Scientist: The target is an RsaL-like HTH domain-containing protein from Pseudomonas: MKLLNTSTVREVARQAISLRLDQKQSQTEFWSRFGISQACASRIECTSQVPAPVYILLRLYLSGRLQESDLAQRPQ

The starting binder is this nanobody, numbered sequentially: QVQLVESGGALVQPGGSLRLSCAASGFTTRLYIMRWYRQAPGKEREWVAGMSTDGSIISYEDSVKGRFTISRDDARNTVYLQMNSLKPEDTAVYYCNVSSRGEYWGQGTQVTVSS

The predicted pose of the binder on its target:
């Protein structure tokens, strides 16, 4: 899976992390909705390297196109 | 106290333009996701447009793309929806929705497009 790490991708990751922290959610609570493990979430938050499918979902989520009901309810 | 107040709804002729405003007050955290929805009589509320915290990620529902523009004024904590080339099908109550620490809704503003 291709990891993305451009300045645009890093800003998207930063916005997601800020939202998670302001909502007081754990990495598991927040990121499992995107179908990724806590270990993968930890790597994203430490490195700002984002798998391309996750980046696409984050853009849709942060632009408001997705509702919570559109996201995965079951962690991997 | 957190509030979202929409304004700018009016009666307008087909082909006309309106700008809606959503003024946010009482928020202690950033506005992370800003959205416009609309609800026509007898129909379910539908998403129209959305924008991320800094305005860098924007998306539109297909039927409004090219006619509507979402924007923001950071200094005033206000989100706008510029609506051009209005059609009768755009008639609805327009609602502002914001995700911050929680999710918040305004009371709506009526837009009527009729000759």

All structures and binding outcomes here are computed predictions, not measurements.

True or false: the binder swap Ser100→Val strengthens binding.

Colleague: False; predicted binding gets weaker. Ser100, in CDR3, hydrogen-bonds through its backbone to target Gln23, while valine finds no lasting partner. Binder Tyr37 gains a bond to target Gln67, but binder Tyr32 loses its packing against target Ser18 and Leu19. The starting design remains our template, the best so far.

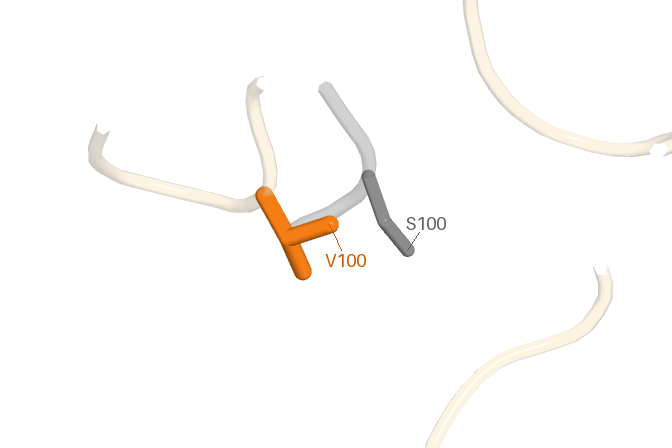
Ser100→Val, with the old binder overlaid on the new pose, shows the old side chain in gray and the new in orange, with no target residue (blue in close-ups) near enough to draw. Here and below, any dashes link polar atoms that lie close in one sampled model; the text goes by what most predictions agree on, which may be fewer bonds.

Scientist: Describe the effect of Leu31→Gly/Ile58→Thr.

Colleague: Decline, as predicted binding goes. In CDR1, Gly31 brushes target Leu19 and Asp22, where leucine has no stable contact. In CDR2, either residue at 58 only grazes target Ser63. The cost may be indirect, since binder Tyr32 stops packing against target Ser18, Leu19 and Asp22.

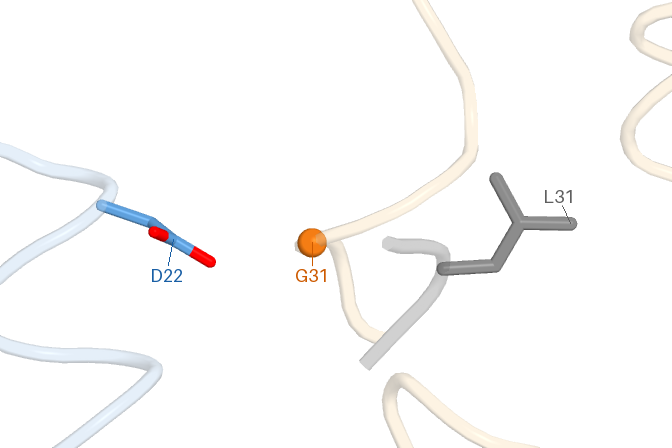
Leu31→Gly is shown beside target Asp22.

Scientist: Does binding rise after Gly50→Ala/Ser52→Gln/Ile57→Leu?

Colleague: No, it is predicted to fall. These CDR2 swaps shift the pose. Ala50 meets target Gly64, but Gln52 loosens serine's contact with target Leu62, and Leu57 trades target Arg59 and Ser63 for Gln15. Binder Tyr32 again loses its packing, and a new salt bridge from binder Arg30 to target Asp22 apparently cannot compensate.

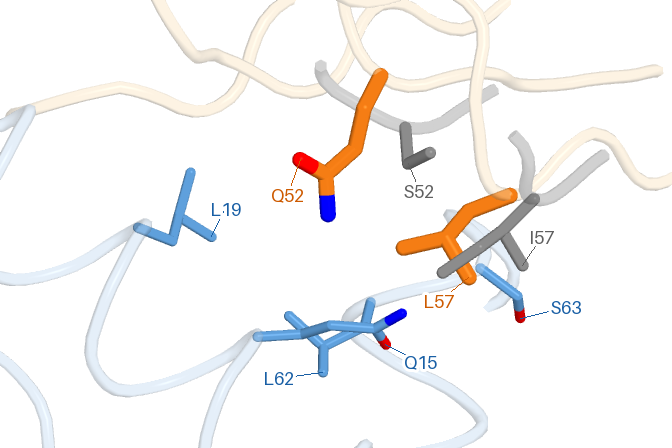
Ile57→Leu and Ser52→Gln appear with target Gln15, Leu19, Leu62 and Ser63, the old binder overlaid on the new pose.

Scientist: After Thr29→Met/Ile33→Leu/Ser59→Asp, does binding go down?

Colleague: Yes, modelled binding goes down. Met29 loses threonine's contact with target Asp22. Leu33 keeps target Tyr61 and Leu62 and adds Leu19, while Asp59 exchanges a hydrogen bond to target Ser63 for a salt bridge with Arg65. The pose shifts and binder Tyr32 loses its packing, which may outweigh those gains.

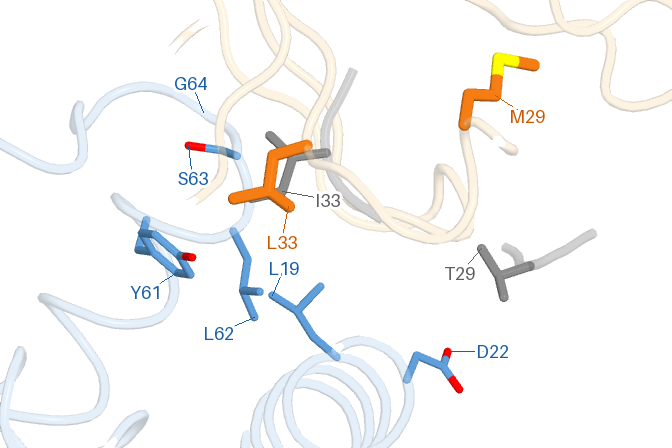
Ile33→Leu and Thr29→Met are shown with target Leu19, Asp22, Tyr61 and Leu62.

Scientist: Tell me plainly whether Leu31→Gly/Thr53→Pro helps or harms.

Colleague: It helps predicted binding, and this mutant becomes the template. Gly31 skims target Leu19 and Asp22, and Pro53, in CDR2, adds a faint touch of target Leu62 to threonine's faint touch of Gln15. Their neighbours gain more: binder Ile33 reaches target Leu19, and binder Asp54 adds packing and a backbone hydrogen bond to target Gln15. Glycine frees a backbone and proline restricts it, so the pair may work through loop shape.

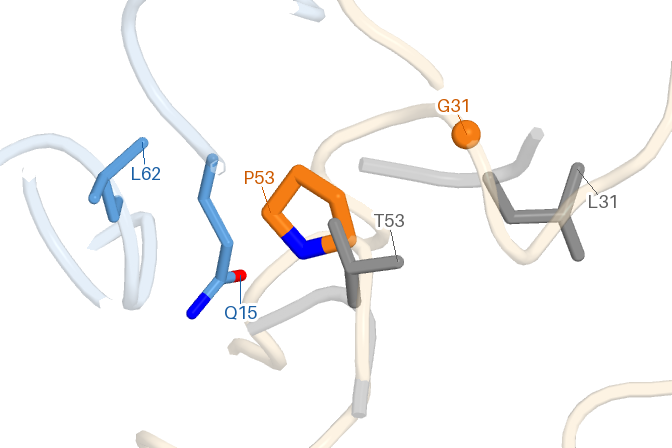
Thr53→Pro and Leu31→Gly appear with target Gln15 and Leu62.

Scientist: True or false: Ile57→Leu/Ser99→Asp/Ser100→Val strengthens binding.

Colleague: True, computed binding improves, and all three join the template. Like isoleucine, Leu57 rests against target Arg59, Leu62 and Ser63. In CDR3, both serines only graze target Gln23 in the preceding template, so Val100, which makes no stable contact, may cost little here. Asp99 forms a backbone hydrogen bond to that glutamine, though it sits near the like-charged target Glu68. Binder Tyr32 also gains target Gln23, and binder Ser59 bonds to target Ser63. No single swap can take the credit.

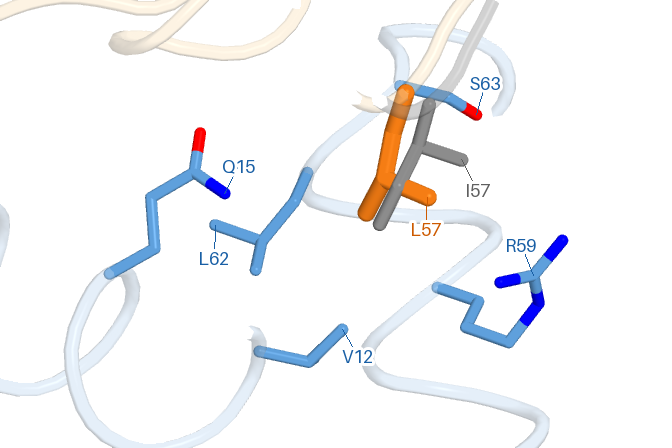
Ile57→Leu is shown among target Val12, Gln15, Arg59, Leu62 and Ser63.

Scientist: Give me a verdict on Gly50→Pro/Ser52→Leu.

Colleague: Decline, and a large one in the prediction, with no reliable bound pose. In the template, Gly50 lies by target Ser63 and Gly64, while Ser52 hydrogen-bonds to target Gln15 and pairs backbones with Leu62. Leucine cannot replace serine's hydroxyl, and proline may distort this closely fitted strand.

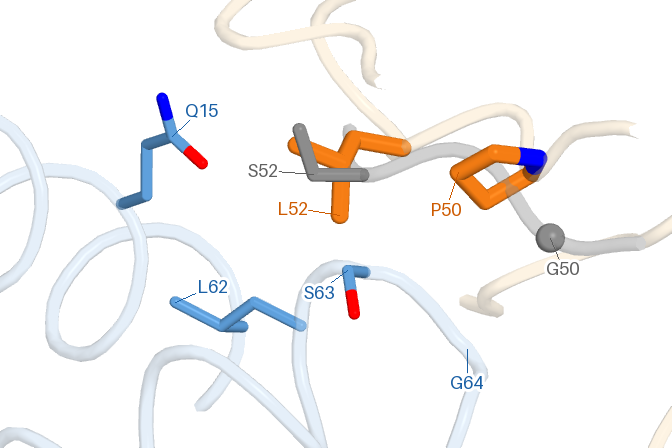
Ser52→Leu and Gly50→Pro appear with target Gln15, Leu62, Ser63 and Gly64.

Scientist: Determine whether binding rises after Ile58→Thr alone.

Colleague: No, it stays about flat in the model, so the template keeps isoleucine. Both residues hardly reach target Ser63. Elsewhere, binder Ser59 and Asp62 gain bonds to target Arg65 and binder Leu57 loses target Leu62, with no clear net benefit.

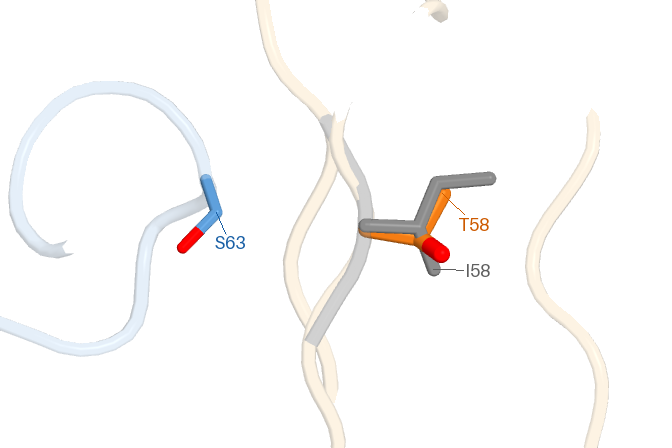
Ile58→Thr is shown beside target Ser63.

Scientist: Does binding go down with Ile33→Asp?

Colleague: Yes, predicted binding drops sharply, and no dependable pose emerges. Ile33, in CDR1, nestles against target Leu19, Tyr61 and Leu62. Burying a carboxylate in that hydrophobic patch would strip it of water without supplying a countercharge, which likely explains the loss.

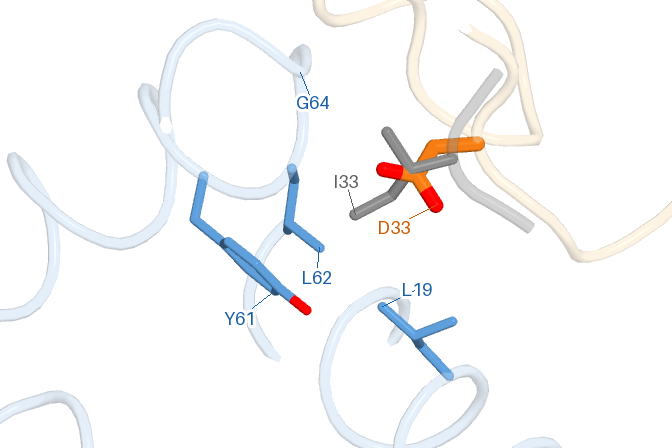
Ile33→Asp is overlaid on the template's pose, near target Leu19, Tyr61, Leu62 and Gly64.

Scientist: Does Gly31→Leu/Ser59→Gly/Val100→Leu help or harm?

Colleague: It harms predicted binding. Leu31 engages target Asp22 and Gln23 more than glycine does, and position 100 still has no steady partner. Gly59, however, gives up serine's hydrogen bonds to target Ser63, and binder Met51 loses its backbone bond there too. Those losses, with reduced packing by binder Tyr32 and Arg101, may outweigh the new contacts.

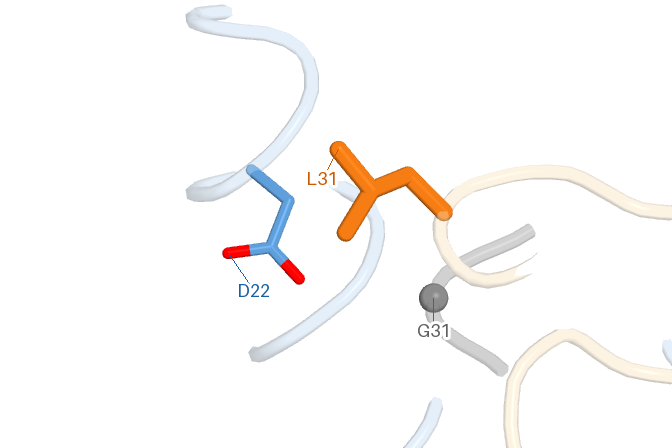
Gly31→Leu appears next to target Asp22.

Scientist: True or false: Arg35→Asp/Pro53→Trp strengthens binding.

Colleague: False; computed binding is far weaker, and the pose is uncertain. Arg35, at the end of CDR1, hydrogen-bonds to the target backbone at Gly64 and Leu66, and aspartate lacks its reach and its donor groups. Tryptophan may also be too bulky where Pro53 skims target Gln15, Leu19 and Leu62. Either swap could be responsible.

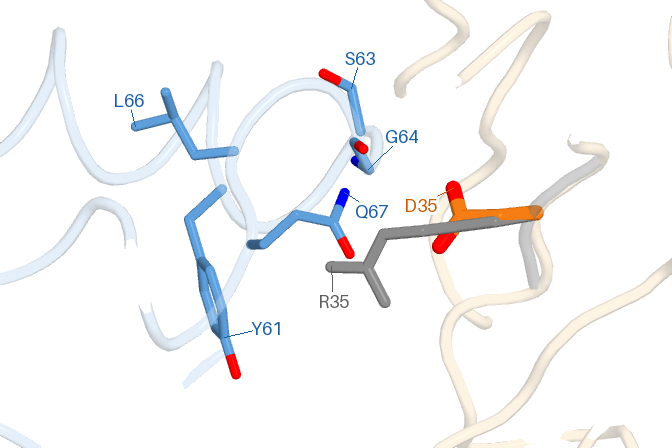
Arg35→Asp is overlaid on the template's pose, near target Tyr61, Gly64, Leu66 and Gln67.

Scientist: What is the consequence of Arg35→His?

Colleague: None, essentially, for predicted binding, and the template keeps arginine. Histidine still lies against target Gly64 but drops the bonds to the target backbone, and binder Met51 loses its bond to target Ser63. Arginine's hydrogen bonds therefore seem dispensable, perhaps provided the packing survives.

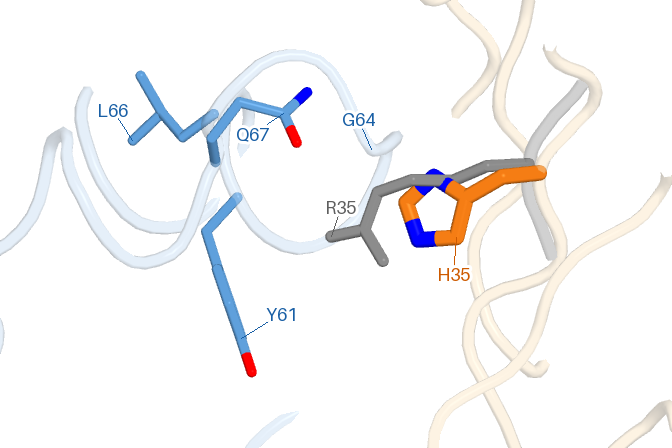
Arg35→His is shown with target Tyr61, Gly64, Leu66 and Gln67.

Scientist: Does binding rise with Arg35→Asn/Gly55→Asp/Arg101→Lys?

Colleague: No, it is expected to fall. Asn35 loses the hydrogen bonds and, unlike histidine, most of the contact with target Gly64. Position 55 has no stable contact either way. In CDR3, Arg101 bonds to the backbone of target Asp22 and lies along Gln23 and Lys24, whereas lysine only brushes the latter two. Keeping the charge does not preserve those contacts.

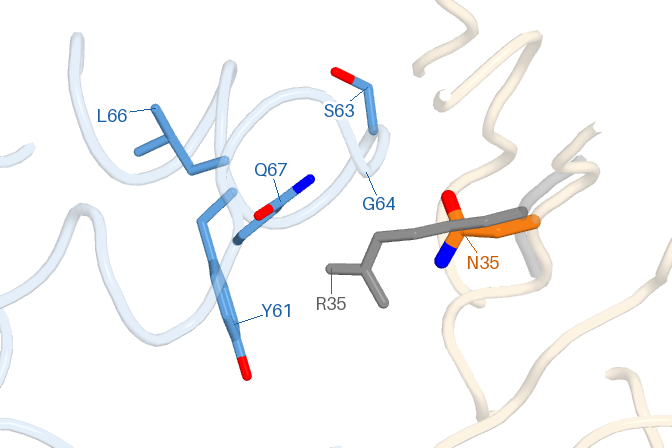
Arg35→Asn appears with target Tyr61, Ser63, Gly64, Leu66 and Gln67.

Scientist: After Gly31→Leu/Ser59→Tyr/Arg101→Gly, is binding going down?

Colleague: Yes, a long way in the prediction. Position 31 remains a glancing contact. Tyr59 leans on target Arg65 instead of bonding to Ser63, Gly101 loses all of arginine's contacts, and binder Tyr32 stops packing against target Asp22. Weakening two separate patches together may explain the size of the drop.

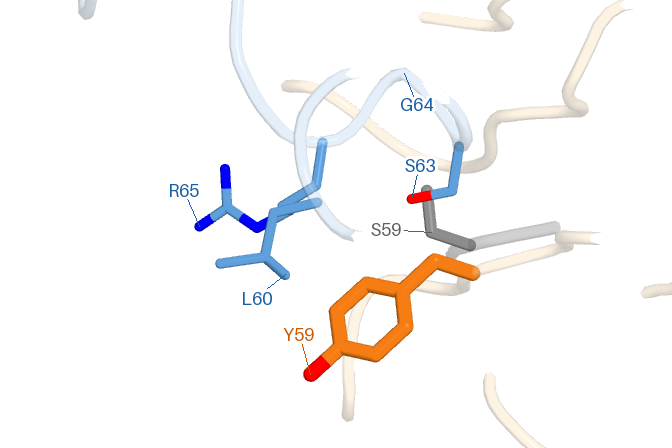
Ser59→Tyr is shown with target Leu60, Ser63, Gly64 and Arg65.

Scientist: Tell me whether Tyr32→Arg/Arg101→Lys helps or harms.

Colleague: It harms modelled binding. The Tyr32 ring, in CDR1, covers target Asp22 and Gln23, but arginine scarcely reaches that aspartate despite its opposite charge. Lys101 holds none of Arg101's contacts steadily. This patch seems to reward shape and packing more than positive charge alone.

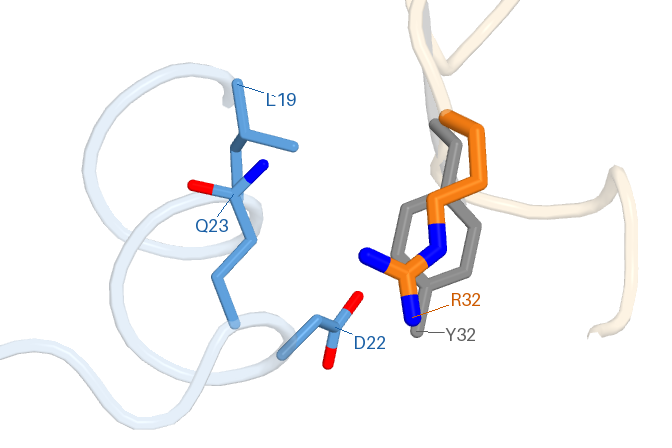
Tyr32→Arg appears with target Leu19, Asp22 and Gln23.

Scientist: True or false: Ile33→Pro/Asp54→Tyr/Leu57→Asn strengthens binding.

Colleague: False; predicted binding is much weaker, and the mutant cannot be placed reliably. The swaps replace Ile33 on the hydrophobic patch, Asp54 with its bonds to target Gln15, and Leu57 against target Arg59, Leu62 and Ser63. A constrained backbone, a bulky ring or a polar amide could each spoil the fit.

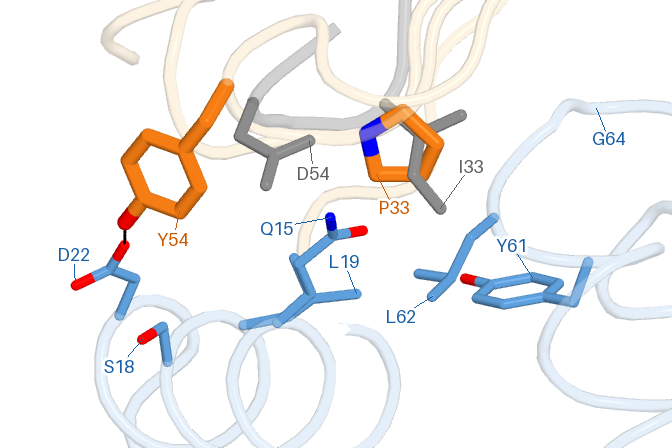
Ile33→Pro and Asp54→Tyr are shown with target Gln15, Leu19, Tyr61 and Leu62.

Scientist: Sum up Tyr32→Val/Gly50→Arg/Arg101→Leu.

Colleague: Decline, computed to be steep, with no trustworthy pose. Arginine probably has no room where Gly50 approaches target Ser63 and Gly64. The mutant also removes the tyrosine and arginine that hold target Asp22 and Gln23, so crowding is only one candidate.

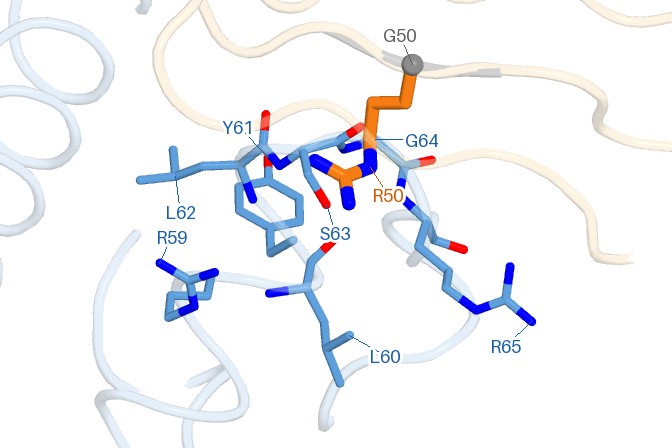
Gly50→Arg is overlaid on the template's pose, beside target residues Arg59 through Arg65.

Scientist: Determine whether binding rises after Asp99→Tyr.

Colleague: Yes, predicted binding rises, and Tyr99 enters the template. It keeps the backbone hydrogen bond to target Gln23 and now packs against both Gln23 and Glu68. The likely benefit is that a broad, neutral ring replaces a negative charge beside that glutamate.

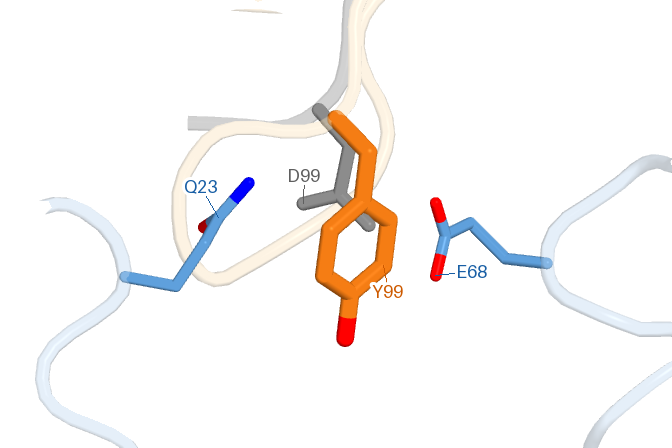
Asp99→Tyr appears with target Gln23 and Glu68.

Scientist: Does binding go down after Leu57→Tyr?

Colleague: Yes, it goes down in the model. Tyrosine keeps target Arg59 and Ser63 and reaches Val12 and Gln15, but gives up Leu62. Although binder Asp54 gains a salt bridge to target Arg14, binder Tyr32 loses target Leu19, and binder Arg101 loses its bonds to target Asp22 and Gln23. The larger ring may unsettle the other side of the interface.

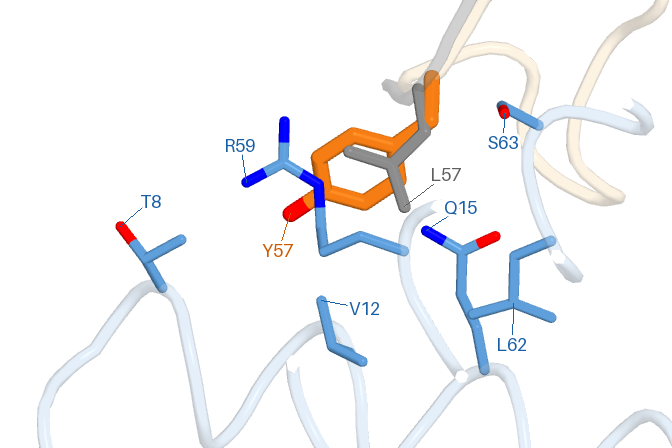
Leu57→Tyr is shown among target Val12, Gln15, Arg59, Leu62 and Ser63.

Scientist: Which design is best overall?

Colleague: The template carrying Leu31→Gly/Thr53→Pro/Ile57→Leu/Ser99→Tyr/Ser100→Val, whose interface is confidently modelled and whose predicted binding is far better than the starting design's. Its sequence is: QVQLVESGGALVQPGGSLRLSCAASGFTTRGYIMRWYRQAPGKEREWVAGMSPDGSLISYEDSVKGRFTISRDDARNTVYLQMNSLKPEDTAVYYCNVYVRGEYWGQGTQVTVSS

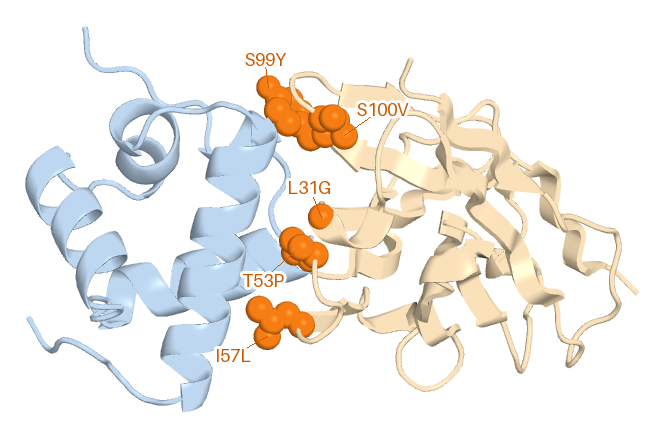
The whole final complex shows the target in pale blue and the binder in pale orange, with side chains that differ from the start as orange spheres.

Scientist: What does this target want from a binder?

Colleague: The predictions favor a hydrophobic centre, with binder Ile33 against target Leu19, Tyr61 and Leu62, and an aliphatic residue such as leucine at binder position 57 against target Arg59, Leu62 and Ser63.

Around it, they favor a closely fitted CDR2. The small polar binder residues Ser52, Asp54 and Ser56 bond to target Gln15, while binder Ser59 and the Met51 backbone hold target Ser63. Binder Trp47 and Arg35 cover target Gly64, with histidine about as good at 35. Binder Gly31 and Pro53 are favored as a pair, possibly for loop shape.

Along target Asp22, Gln23 and Lys24, they favor broad, flat side-chain groups: binder Tyr32, Arg101 and Tyr99, the last preferred to aspartate beside target Glu68.

They disfavor aspartate at binder position 33 and tyrosine at 57. Less certainly, because those swaps come in groups, they also disfavor replacing binder Gly50, Ser52, Ser59, Tyr32 or Arg101. A new salt bridge seems a poor trade when it comes with the loss of Tyr32's packing.